Mutations in a minibinder against Spaetzle 3

The target is the Spaetzle domain of protein spaetzle 3 from Drosophila melanogaster.

Target sequence: ACESKIEIVTPYWASNSAGKIRAIVNTQHFEQAIHQEVCSNTQTPRCEGECGCEQKYKWHRLLAYDPDNDCKGIFMDWFLFPSCCVCRC

Starting binder sequence: GRIVRIEFLRVAREGNYVNFYARMTFADGRELTVLFQYPPPDRVFELLKRKDPENAAVYEALKRELKRRYEAFLRQ

A model of the two together, with the target as the first chain:
């Protein structure tokens, strides 16, 4: 119903579930890419009128640093990224 | 690796944040699609420079460029 584009994205930093910005672990030997699916259009022939294409999100668990205190080391955190595109009326 | 180019692709608003997507090219020809969220924590650039000093000048330029692009985004 709604078209989407799949992207492989390497976030350098992002907001976690609590709205706190974290630096994401990415080194020459270890990169954390996520697969995201982004709505291509706000409407399509099969999703029009009073309906529209709605971006959905899912949680990704990534290794992260506290950007203000990196001596605390690496920890896992939860981040929201686009996951699919659905028609909603 | 040494970063030789950052090419901005698109911008998307996500609540209180703005997501900048860019293509990052390294000296060996490798490319990544990367995400920089605005506003960044002020210390994140110091962190990047400490962890990756080879690219310190790139991270300073990136800090300035993100601010400029964010301000332009707000004027639209």
């Amino acid at each position: 119903a709604c078209e989407s584009k799949i992207e492989i994205v390497t976030p350098y930093w992002a907001s976690n579930s609590a709205g706190k910005i974290r630096a994401i672990v990415n080194t020459q030997h270890f990169e954390q890419a996520i697969h995201q699916e982004v709505c291509s259009n706000t409407q399509t022939p099969r999703c029009e009128g009073e309906c529209g294409c709605e971006q959905k999100y899912k949680w990704h668990r990534l290794l992260a640093y506290d950007p203000d205190n990196d001596c605390k080391g690496i920890f896992m955190d939860w981040f929201l990224f686009p996951s699919c595109c659905v028609c909603r009326c | 690796g040494r970063i030789v180019r950052i090419e901005f692709l698109r911008v998307a608003r996500e609540g209180n944040y703005v997501n900048f997507y860019a293509r990052m090219t390294f000296a060996d020809g490798r490319e990544l699609t990367v995400l920089f969220q605005y506003p960044p924590p002020d210390r994140v650039f110091e962190l990047l420079k400490r962890k990756d000093p080879e690219n310190a000048a790139v991270y300073e330029a990136l800090k300035r460029e993100l601010k400029r692009r964010y301000e332009a985004f707000l004027r639209q």

All structures and effects described here are computed predictions, and none has been checked by experiment.

The binder mutation E14H is predicted to strengthen binding, and this mutant becomes the baseline. In the first strand, glutamate lies against target Y57 and hydrogen-bonds to it. Histidine keeps the packing but hydrogen-bonds to the backbone of target L80 instead. A largely uncharged side chain may suit this rather hydrophobic patch better than a carboxylate.

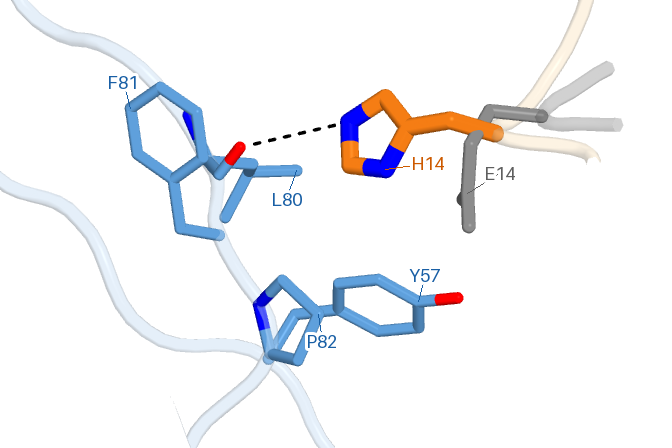
E14H beside target Y57, L80, F81 and P82, with the old side chain gray, the new one orange and target residues blue. Only one of the repeated predictions is pictured each time, with dashes for its possible hydrogen bonds; the discussion ignores those that don't recur across predictions.

With Y38G, predicted affinity rises, and the mutation is carried forward. The tyrosine, in the loop after the third strand, has no lasting contact with the target, whereas glycine forms a backbone hydrogen bond to target W13. Glycine's conformational freedom probably lets the loop adopt the shape this bond requires.

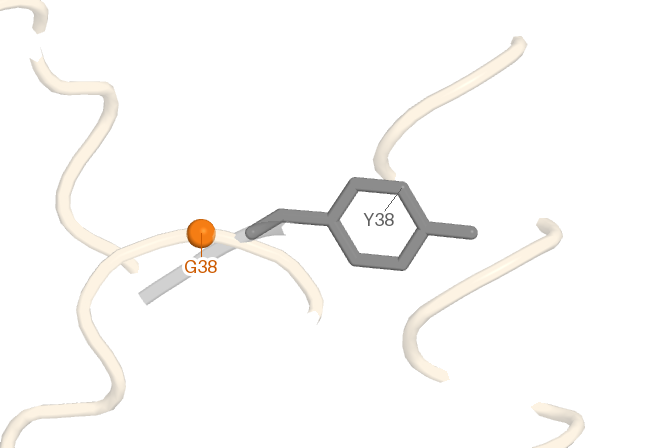
The site of Y38G, with no target residue near enough to be drawn.

V44D is predicted to weaken binding greatly, so valine stays. From the first helix, valine rests against target W13, I21 and P67. Aspartate loses I21, and the bond from binder G38 to target W13 disappears too. The likely cost is that of burying a charge among nonpolar side chains.

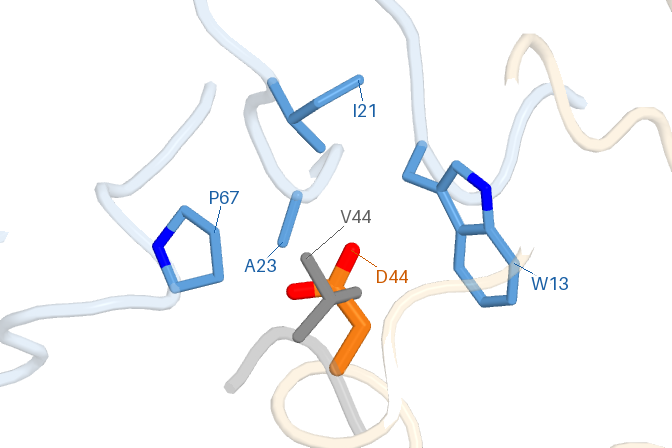
V44D with target W13, I21, A23 and P67.

Predicted affinity falls with L47I, which is set aside. Leucine, farther along the same helix, touches target A23, Y65, P67 and D70, and isoleucine keeps all but A23. Elsewhere, the salt bridge from binder R30 to target E31 is lost. Since both side chains are hydrophobic, shape may be responsible: isoleucine branches next to the backbone and could fit this helical site less well.

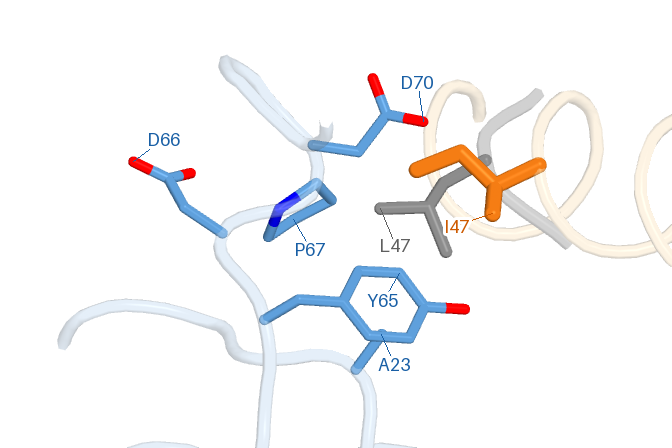
L47I with target A23, Y65, D66, P67 and D70.

G38M lowers predicted affinity, and the baseline keeps its glycine. Methionine gives up the backbone hydrogen bond to target W13 and finds no stable contact in exchange. It thus resembles the original tyrosine, supporting the inference that this loop benefits more from backbone freedom than from a large side chain.

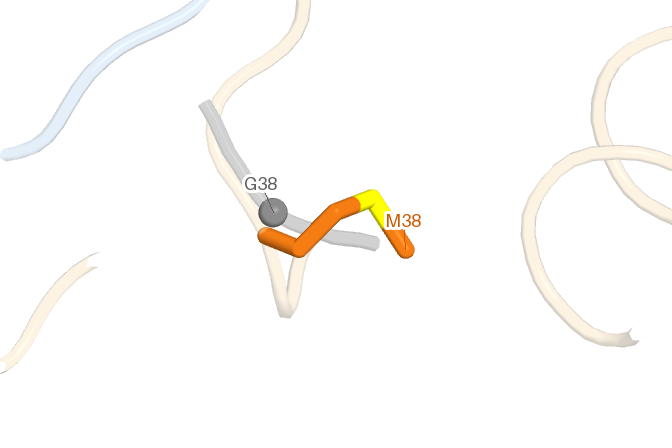
The site of G38M, where no target residue lies close enough to be shown.

L47N leaves predicted affinity about level and is not adopted. Asparagine still lies against target Y65, but trades leucine's packing with A23, P67 and D70 for a hydrogen bond to the P67 backbone. That bond may compensate. The result also suggests that losing target A23 does not by itself explain the isoleucine mutant.

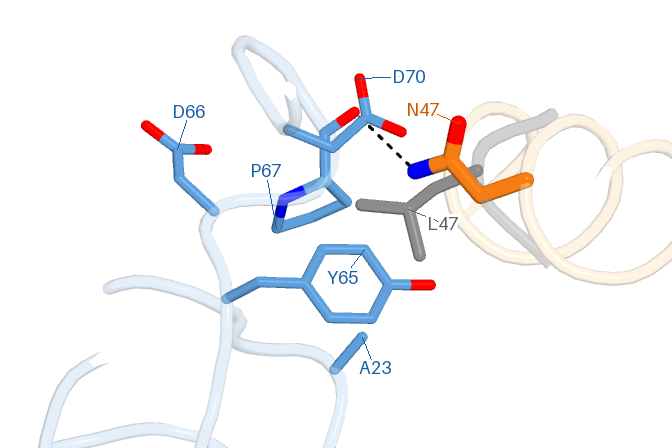
L47N beside target A23, Y65, D66, P67 and D70.

The triple mutant D42S/V44I/F45Y is predicted to strengthen binding slightly and becomes the baseline. All three sites are in the first helix. Binder position 42 has no persistent target contact before or after, and either aromatic ring at 45 meets target W13. Isoleucine at 44 retains valine's contacts with target W13, I21 and P67 and extends to R22 and A23. Fuller packing there is a plausible source of the gain, but the three mutations' contributions cannot be separated.

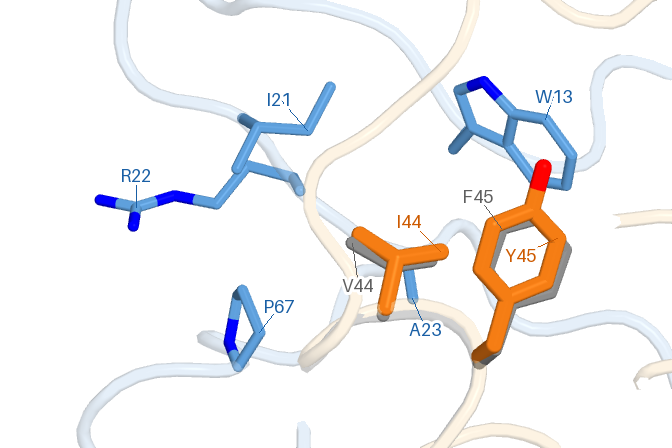
V44I/F45Y with target W13, I21, R22, A23 and P67.

L32K makes little difference to predicted affinity, so leucine remains. In the third strand, leucine lies against target E31. Lysine forms a salt bridge with that glutamate and both touches and hydrogen-bonds to target Y12. These polar interactions may only repay the cost of stripping water from the charged groups.

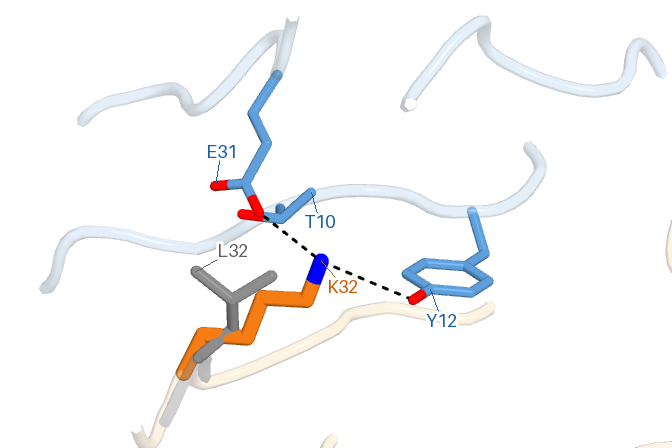
L32K with target T10, Y12 and E31.

Predicted affinity is essentially unchanged by F26M, and the baseline stands. The phenylalanine, in the second strand, only grazes target Y12, and methionine has no regular partner on the target. The position seems too peripheral for this exchange to matter.

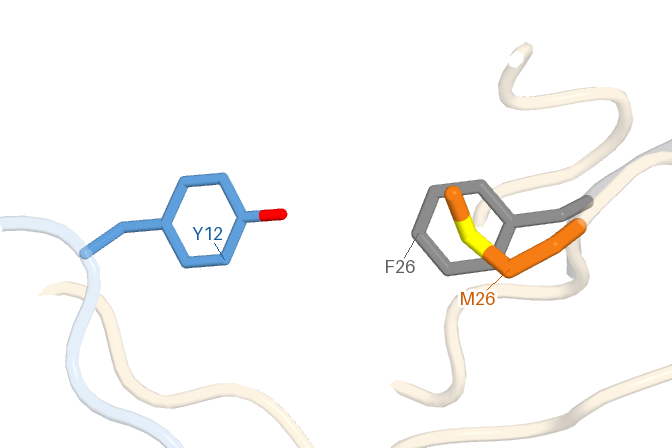
F26M near target Y12.

Y21S/Y45L/L47Y is predicted to weaken binding and is discarded. In the second strand, binder Y21 sits against target V9 and Q36 and hydrogen-bonds to the latter, while serine merely brushes target E7. Leucine at 45 loses the contact with target W13, and tyrosine at 47 keeps target Y65 but exchanges P67 for A23. Backbone hydrogen bonds from binder Q37 and G38 to target W13 also vanish. Removing two aromatic rings from the interface could explain the decline, although no single mutation can be blamed.

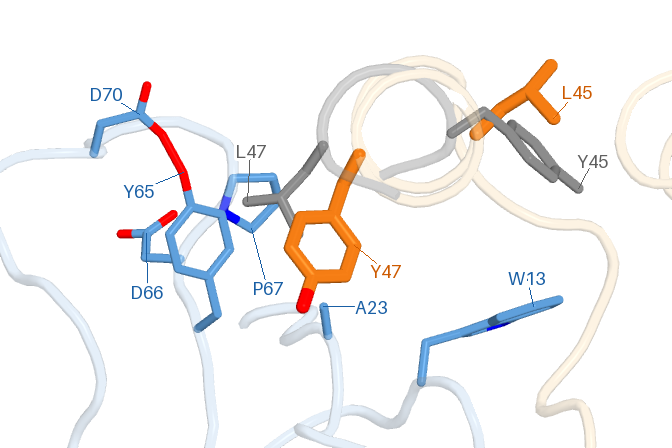
Y45L/L47Y with target W13, A23, Y65, D66, P67 and D70.

With L35V, predicted affinity holds roughly steady, and the mutation is not kept. Like leucine, valine in this third-strand position contacts target V9, P11 and F81 and pairs its backbone with target T10 and Y12. Valine is well suited to strands and appears large enough to do the same work.

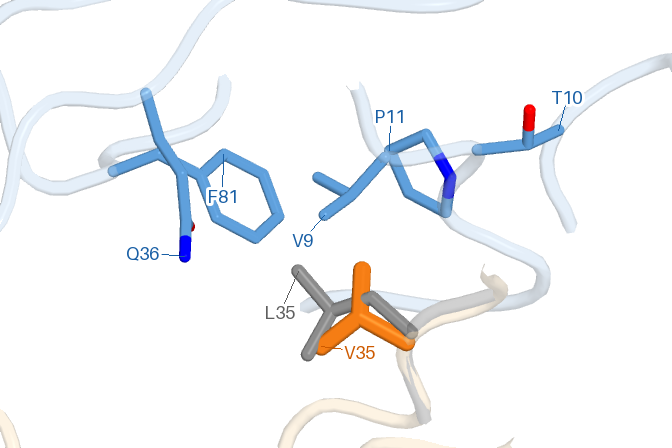
L35V with target V9, T10, P11, Q36 and F81.

Predicted affinity falls for H14T/F36L/P41V, leaving the baseline as it is. In that baseline, binder H14 touches target V38, Y57 and P82 and hydrogen-bonds to Y57; threonine loses V38 and the hydrogen bond. Leucine at strand position 36 still meets target Y12 and W13, and valine at loop position 41 still meets target I21. Nearby, however, binder G38 and P40 lose their interactions with target W13. The cost could lie in the first strand, around the loop or in both.

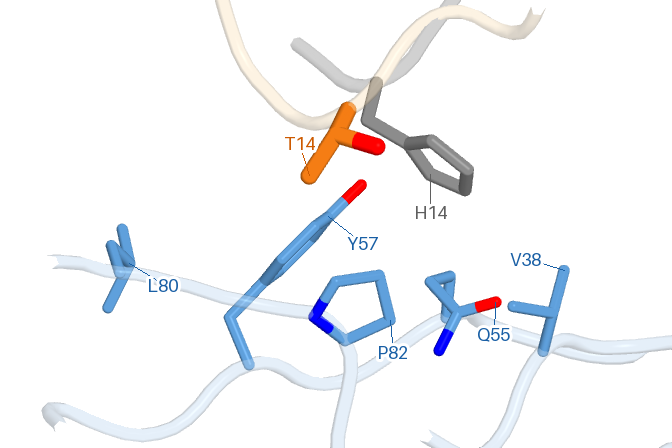
H14T with target V38, Q55, Y57, L80 and P82.

H14L has no appreciable effect on predicted affinity, and histidine is retained. Leucine keeps only target V38 among histidine's partners, while the backbone of neighboring binder G15 gains a hydrogen bond to target Y57. Histidine's particular contacts therefore seem replaceable, and its advantage over glutamate may come largely from removing the negative charge.

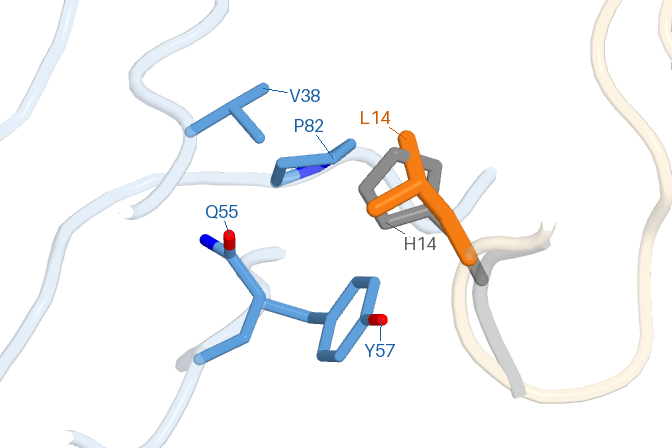
H14L with target V38, Q55, Y57 and P82.

R10H leaves predicted affinity much the same and is not carried forward. Arginine in the first strand forms a salt bridge with target E7, whereas histidine hydrogen-bonds to target K5 and E7. One polar arrangement apparently serves as well as the other.

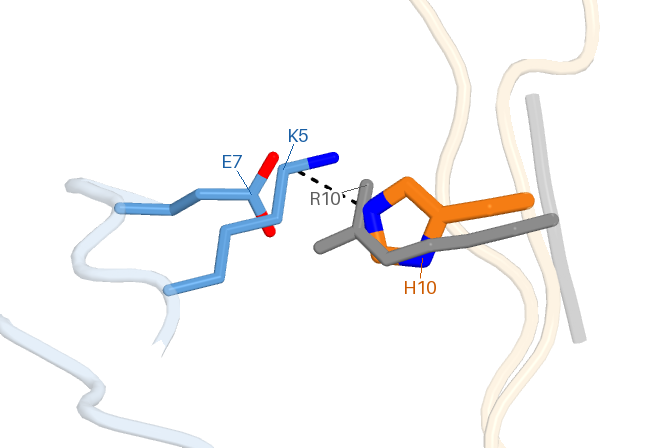
R10H with target K5 and E7.

The best design overall carries E14H/Y38G/D42S/V44I/F45Y. Its predicted affinity is far higher than that of the starting binder, and its interface is modelled with confidence.

Final binder sequence: GRIVRIEFLRVARHGNYVNFYARMTFADGRELTVLFQGPPPSRIYELLKRKDPENAAVYEALKRELKRRYEAFLRQ

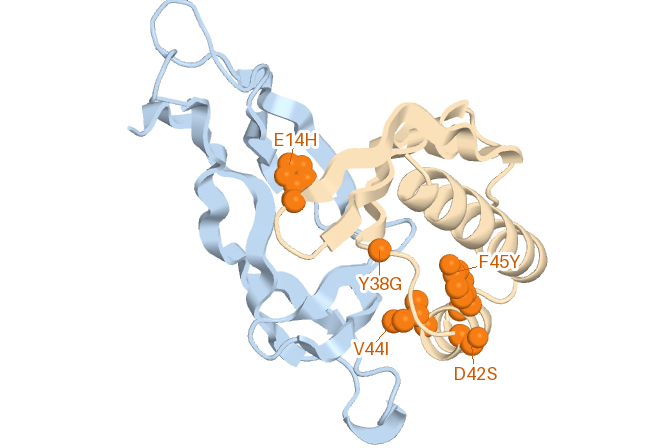
The whole final complex, with the target pale blue, the binder pale orange and side chains that differ from the start as orange spheres.

The predictions favor a binder that pairs a strand with the target backbone and surrounds target W13. Binder T33, L35 and Q37 provide the pairing with target T10, Y12 and W13, and either leucine or valine serves at 35. Binder F36, P40, I44, Y45, L48, L62 and L66 enclose the tryptophan with aliphatic and aromatic side chains. Glycine is preferred at binder position 38, a hydrophobic residue such as valine or isoleucine at 44, and histidine or leucine over glutamate at 14. Binder R10, R30, R43, R50 and K51 form salt bridges with acidic target residues, although the bridge at 10 is replaceable and an extra one at 32 brings no predicted gain.

On the binder, the predictions argue most strongly against aspartate at 44, and also against large side chains at 38 and isoleucine at 47, where leucine or asparagine fares better. Keeping the aromatic rings at 21, 36 and 45 is prudent, though the evidence for them comes only from mutants with several changes.